# Designing a minibinder against an HPF/RaiA family protein

The target is an HPF/RaiA family ribosome-associated protein from Bacteroidota.

Target sequence: MKIQFNTDNNIKGSEKFREPLITMLSEELSRFSDKISRLEVFLTDETGKKNGQMDKRCVLEARIAGRQPVAVKSKADTIHKAVDVAVDKLKNSLTTKLDRRKNHVKKSES

Starting binder sequence: SPAFFLFKLIDEFAEKAKNEGKSRAVKALRYFREFLAEKYGGNFSKEDVVDFAKAMGGFSEEEVEKILKKVESQ

Predicted structure:
């Protein structure tokens, strides 16, 4: 699994900031690492909003060979929390869509 | 020192993330702390402090300026 960051210019010091996030993402998604060819991470700082405390946005897009990409999004008051929420959403979606060896009727709504 | 102040901020954000049940954010912040300590040996610039404060959010421009002044006075 390759992890690619696509960050807004508003987020400086990206190399120092990315390595710990890459380590965390690789660990959290390790059971899907042979299914995901590329994980694209989009980080945006929407600084200056009036409700302003939730101005960090994360989008995770998992590219899966032979399937449609899976994308999730989140907002939080810090980058690390935004990524946390997005990872949780992505793990749930991937479990539903890729963990089919147990039961093929798992395509119910939710 | 700049190092002490930055690690204190990281630990404060990790504690807040823990209290909100954001275990992956706590993990990422702990890795960030370790990464800075090992790669730079605790030798990082005041710009590293400012970059962290801005990237983490929840700091105003005034708060960032206060952080920079504390680092410069050390």
């Amino acid at each position: 699994m390759k992890i690619q960051f696509n960050t807004d210019n508003n987020i400086k010091g990206s190399e120092k900031f990315r390595e710990p996030l890459i380590t965390m993402l690789s660990e959290e998604l390790s059971r899907f690492s042979d299914k995901i060819s590329r994980l694209e991470v989009f980080l945006t700082d929407e600084t200056g909003k009036k409700n302003g405390q939730m101005d960090k946005r994360c989008v995770l897009e998992a590219r899966i060979a032979g399937r449609q990409p899976v994308a999730v999004k989140s907002k939080a008051d810090t980058i690390h929390k935004a990524v946390d929420v997005a990872v949780d959403k992505l793990k749930n979606s991937l479990t539903t869509k890729l963990d089919r060896r147990k039961n093929h009727v798992k395509k119910s709504e939710s | 020192s700049p190092a002490f102040f930055l690690f204190k901020l990281i630990d404060e954000f990790a504690e807040k993330a823990k209290n909100e049940g954001k275990s992956r954010a706590v993990k990422a912040l702990r890795y960030f702390r370790e990464f800075l300590a090992e790669k730079y040996g605790g030798n990082f610039s005041k710009e590293d402090v400012v970059d962290f404060a801005k990237a983490m959010g929840g700091f105003s421009e005034e708060e960032v300026e206060k952080i920079l002044k504390k680092v410069e006075s050390q």

All structures and outcomes here come from computed predictions, not from measurements.

## The start of helix 2

Trial 1 is R24D. As far as binding the target goes, it is predicted to be highly detrimental. Binder Arg24, near the start of helix 2, forms salt bridges with target Asp84 and Asp88 and lies against target Met24, Glu28 and Val87. The variant has no reliable placement, plausibly because aspartate brings negative charge to an already acidic patch.

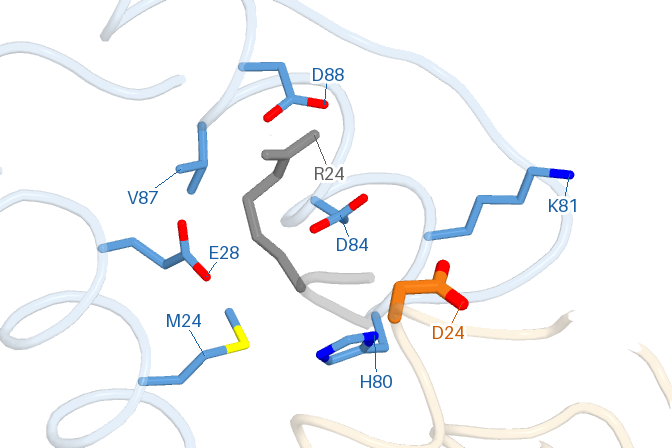
R24D near target Glu28, Asp84 and Asp88, with the old side chain gray, the new one orange and target residues blue. Throughout, dashed lines are the polar contacts of just the one model drawn; some don't hold up in repeat predictions, and the text doesn't count them.

Trial 2 tests R24G, and the call is that predicted binding is sharply down. Again the model cannot settle on a complex. Glycine adds no repelling charge, so losing arginine's contacts may be damaging enough, though glycine could also loosen the helix. The starting design remains the parent sequence, on which new mutations are made.

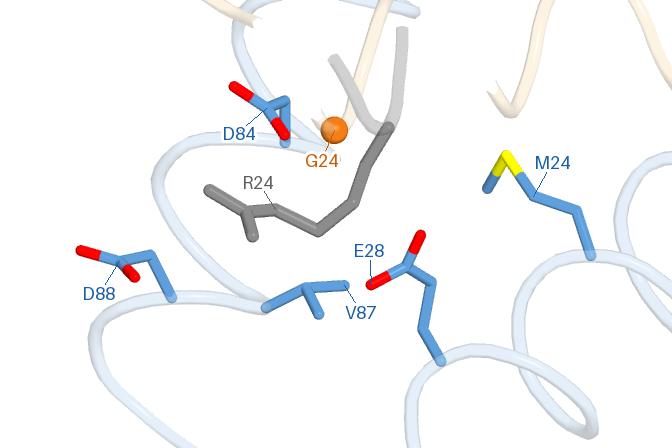
R24G beside target Met24, Glu28, Asp84, Val87 and Asp88.

## Helix 1 and the central face

In trial 3, E20Q is predicted to make the binder far superior to the parent sequence. Binder Glu20 forms a salt bridge with target Lys81, whereas Gln20 has no lasting contact, and the binder shifts. Its Lys22 leaves target Lys81, Asp84 and Val85 for His80, its Arg24 gains a salt bridge with target Glu28, and its Lys27 settles against target Glu27. The old bridge may have held the binder in a poorer position. E20Q is carried forward.

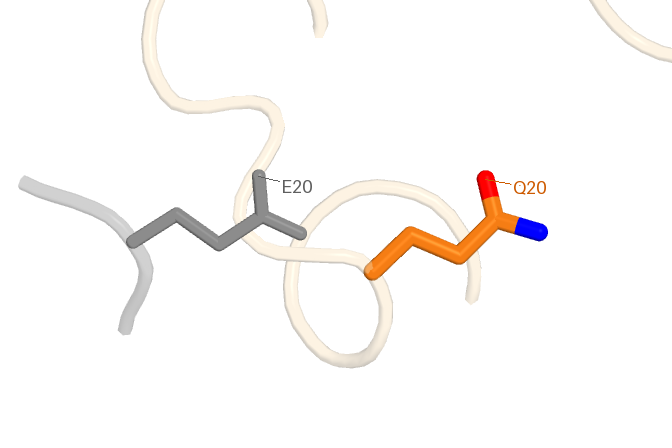
E20Q, with the old binder laid onto the new pose and no target residue close enough to draw.

Trial 4 is A25Q+F52L, whose predicted effect on binding is strongly unfavorable. In the parent sequence, Ala25 grazes target His80 and Phe52 rests on target Phe17 and Pro20. The variant cannot be placed with confidence. Glutamine may crowd the interface, or leucine may cover the nonpolar patch less well than a ring, but the two effects cannot be separated.

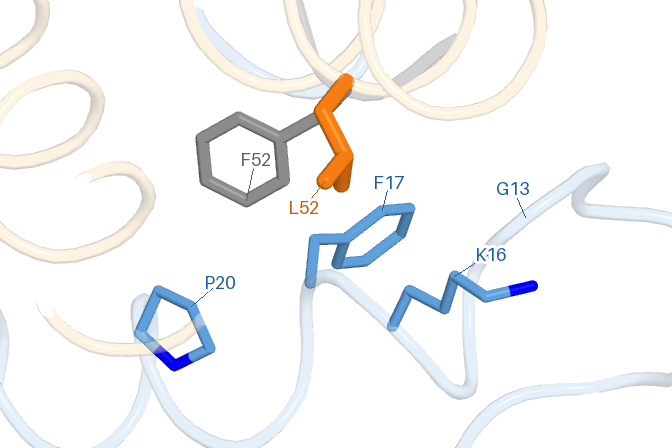
F52L near target Gly13, Lys16, Phe17 and Pro20.

Trial 5 is F5Y+K16L, which according to the structural model increases binding. Neither binder position, both in helix 1, touches the target consistently before or after. The contacts therefore do not explain the gain, and neither mutation can take the credit alone. Both join the parent sequence.

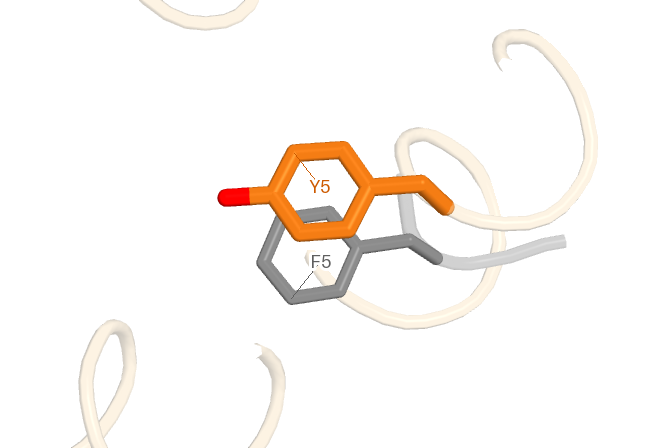
F5Y, with no target residue close enough to draw.

## Helix 3 and the charged edges

If D51S is engineered into the binder, as in trial 6, the target is expected to find it a looser partner. Binder Asp51, in helix 3, lies against target Lys12 and forms a salt bridge with it. Serine only brushes target Lys12 and Phe17, and binder Met56 loses contact with target Leu21. This small, neutral side chain seems to give up the charge pair without offering a replacement.

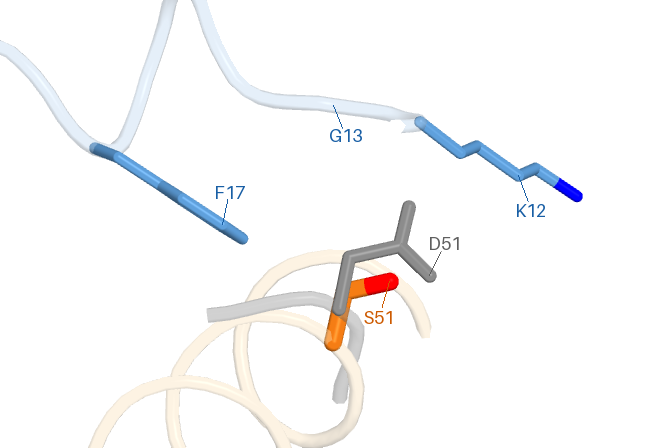
D51S beside target Lys12, Gly13 and Phe17.

Trial 7 is K22Y. As far as predicted binding goes, it is severely detrimental. Binder Lys22 sits in the loop before helix 2 and leans on target His80. A bulky ring may fit this turn poorly, but the variant gives no dependable complex in which to check that idea.

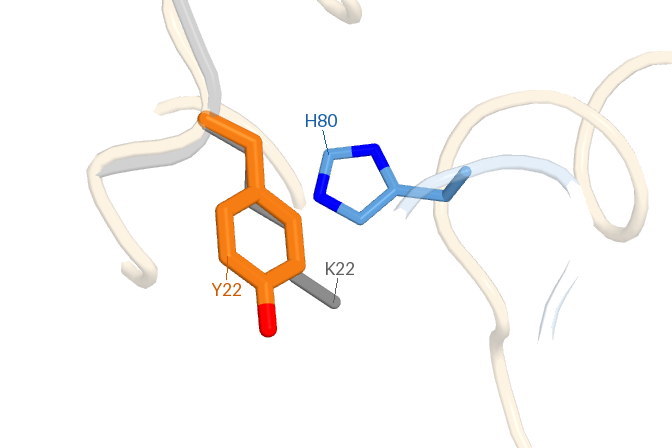
K22Y near target His80, with the variant laid onto the earlier design's pose.

Here is the call for K27E in trial 8: predicted binding is far down. Binder Lys27, in helix 2, touches target Glu27 and pairs with target Glu28. Glutamate keeps only a glancing contact with target Met24, probably because the two target acids repel it. Hydrogen bonds from binder Tyr31 to target Glu27 and from binder Arg24 to the backbone of target Asp84 also disappear.

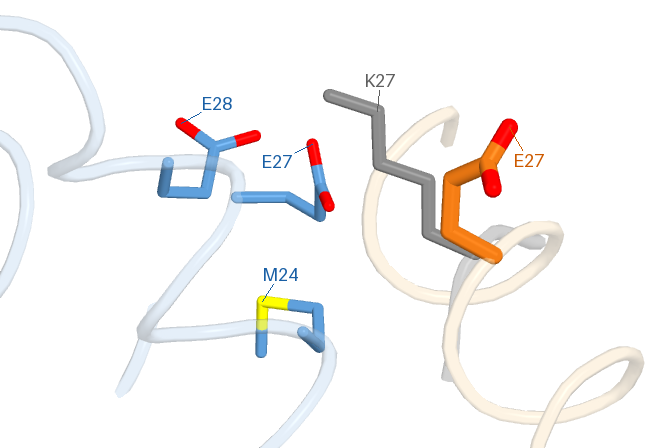
K27E beside target Met24, Glu27 and Glu28.

In trial 9, A55T makes the binder inferior to the parent sequence in terms of modelled binding. Like alanine, threonine at this helix 3 position touches target Phe17 and Ile79 and shares a backbone-to-backbone hydrogen bond with target His80. Elsewhere, binder Asp51 loses its salt bridge with target Lys12. The branched side chain may nudge the helix, although the local contacts do not explain the decline.

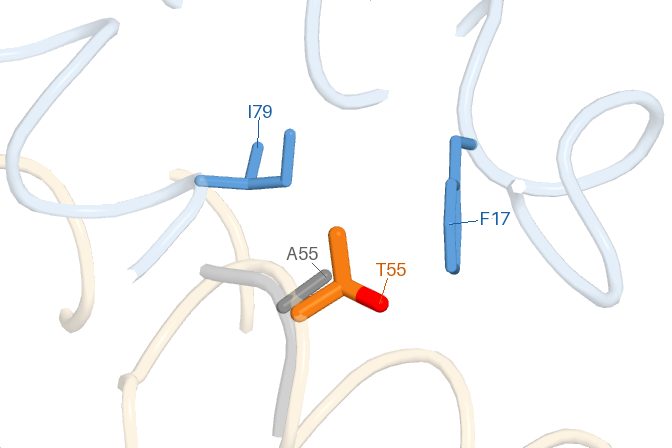
A55T next to target Phe17 and Ile79.

Trial 10 is D51Q+F52Y, and its computed effect on binding is very unfavorable. Binder Gln51 loses the salt bridge and merely skims target Lys12 and Phe17, much as serine does. Binder Tyr52 still rests on target Phe17 and Pro20, while binder Arg24 loses its hydrogen bond to the backbone of target Asp84. A hydroxyl on a nonpolar patch could add to the cost, but neither mutation is tested alone.

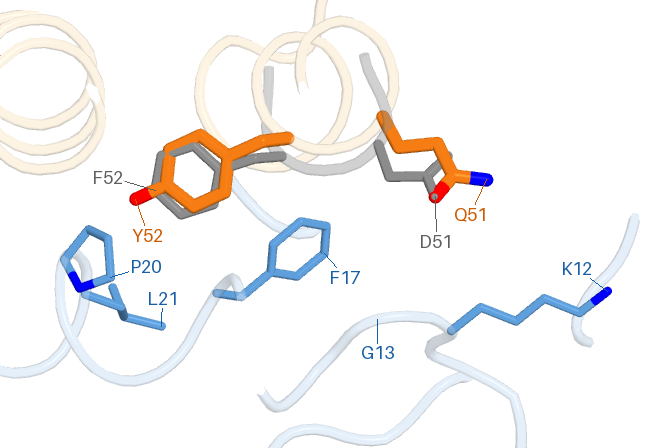
D51Q+F52Y near target Lys12, Phe17, Pro20 and Leu21.

## Along helix 2

Trial 11 is F35K, which according to the model decreases binding. Binder Phe35 lies against target Glu19, and lysine keeps that contact while adding a salt bridge. Binder Lys27 also gains a bridge to target Glu27, though binder Phe44 leaves target Lys16. Exposed charge pairs compete with water and are often worth little, so these may not repay the loss of the ring.

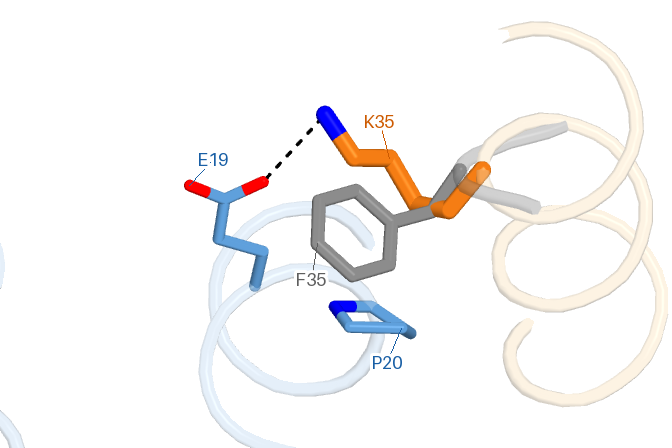
F35K beside target Glu19 and Pro20.

With R24K, in trial 12, the target is predicted to find the binder a much looser partner. Lysine preserves the salt bridges with target Asp84 and Asp88, but loses the one with target Glu28 and the hydrogen bond to the backbone of target Asp84. Positive charge alone appears insufficient. Arginine's broad guanidinium group can engage several partners at once, which would explain its advantage over lysine, glycine and aspartate alike.

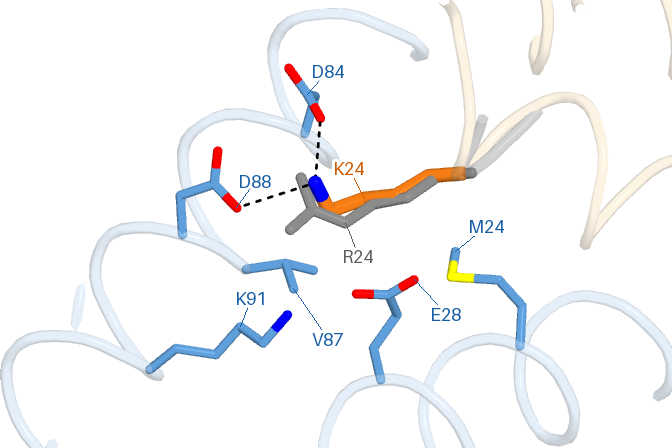
R24K among target Met24, Glu28, Asp84, Val87, Asp88 and Lys91.

Trial 13 is K27R+F44Y. As far as binding goes, the pair is predicted to be strongly detrimental. Binder Arg27 bridges to both target Glu27 and Glu28, where lysine bridges only to Glu28. In a binder loop, Tyr44 keeps phenylalanine's contact with target Lys16. The salt bridge from binder Asp51 to target Lys12 is lost, but the contacts neither account well for so large a drop nor assign it to one mutation.

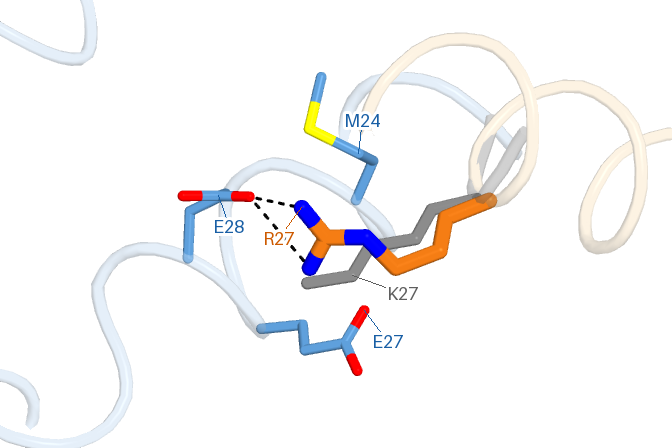
K27R near target Met24, Glu27 and Glu28.

## Around target Phe17 and across the interface

For D51W, in trial 14, the call is that predicted binding is up. Tryptophan gives up the salt bridge but spreads over target Ile11, Lys12 and Phe17. Binder Phe32 gains contact with target Phe17, and binder Phe35 with target Glu15 and Lys16. Meanwhile, binder Phe44 and Ala55 lose target Lys16 and Phe17, respectively. Unlike serine or glutamine, the large ring probably buries enough nonpolar surface to outweigh the lost charge pair. D51W joins the parent sequence.

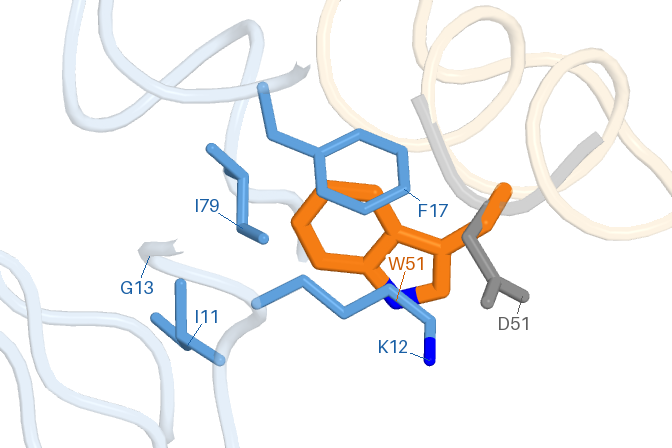
D51W near target Ile11, Lys12, Phe17 and Ile79.

In trial 15, A28L+Y40S is expected to make the binder inferior to the parent sequence. In helix 2, binder Ala28 touches only target Met24, whereas leucine also reaches target Pro20 and Leu21. Binder Ser40 loses tyrosine's contact with target Lys16, which binder Asn43 and Phe44 now engage. Leucine may crowd the interface, or the tyrosine ring may be missed. In either case, added contacts do not guarantee a better design.

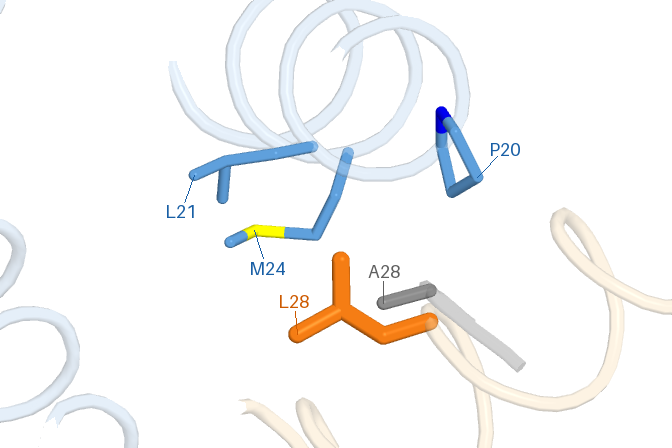
A28L beside target Pro20, Leu21 and Met24.

Trial 16 is R24K+G58Q, and its predicted effect on binding is highly unfavorable. In the parent sequence, Arg24 engages the target's acidic patch and the loop residue Gly58 lightly touches target Thr78 and His80. No trustworthy arrangement emerges for the variant. R24K alone is very costly in trial 12 and may suffice here, leaving the effect of G58Q unknown.

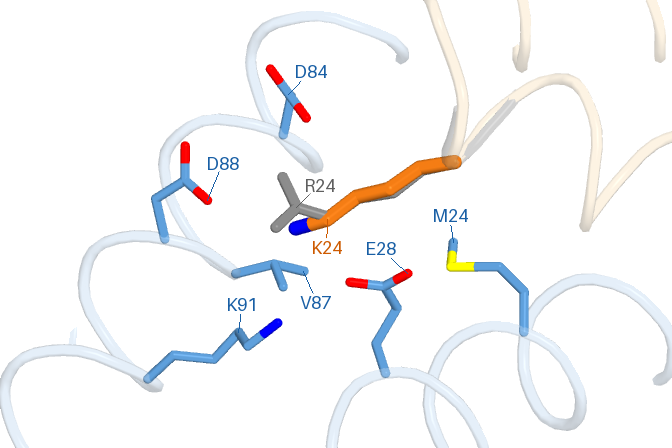
R24K near target Glu28, Asp84 and Asp88, with the variant laid onto the earlier design's pose.

## The whole interface

The best design comes from trial 14 and carries F5Y+K16L+E20Q+D51W. Its interface is modelled with confidence, and it is predicted to bind far better than the starting design.

Final binder sequence: SPAFYLFKLIDEFAELAKNQGKSRAVKALRYFREFLAEKYGGNFSKEDVVWFAKAMGGFSEEEVEKILKKVESQ

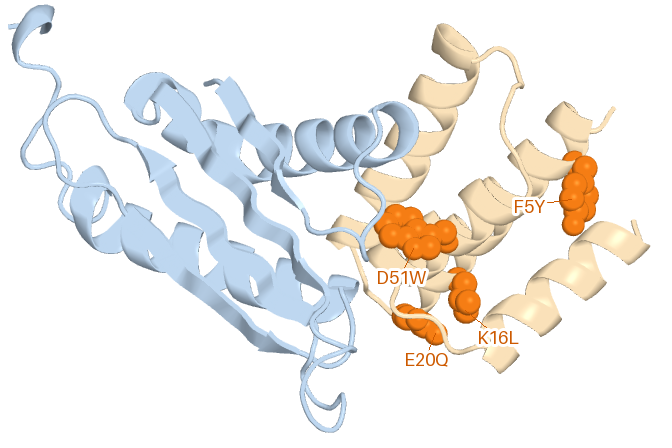
The final complex, with the target pale blue, the binder pale orange and side chains that differ from the start as orange spheres.

The predictions favor arginine at binder position 24, facing target Glu28, Asp84 and Asp88, supported by lysines at binder positions 22 and 27. They also favor an aromatic face, with binder Tyr31, Phe32, Phe35 and Phe52 covering the target helix from Glu15 to Glu27. At binder position 51, tryptophan against target Ile11, Lys12 and Phe17 does best, followed by aspartate, and at position 55 alanine is preferred to threonine. Away from direct contact, the binder does better with Gln20 and with the pair Tyr5 and Leu16.

The predictions argue against replacing binder Arg24, even with lysine, or placing acids opposite the target's acidic patch. They also disfavor tyrosine at binder position 22, lysine at 35, and a polar residue at 51 that offers neither a salt bridge nor broad packing.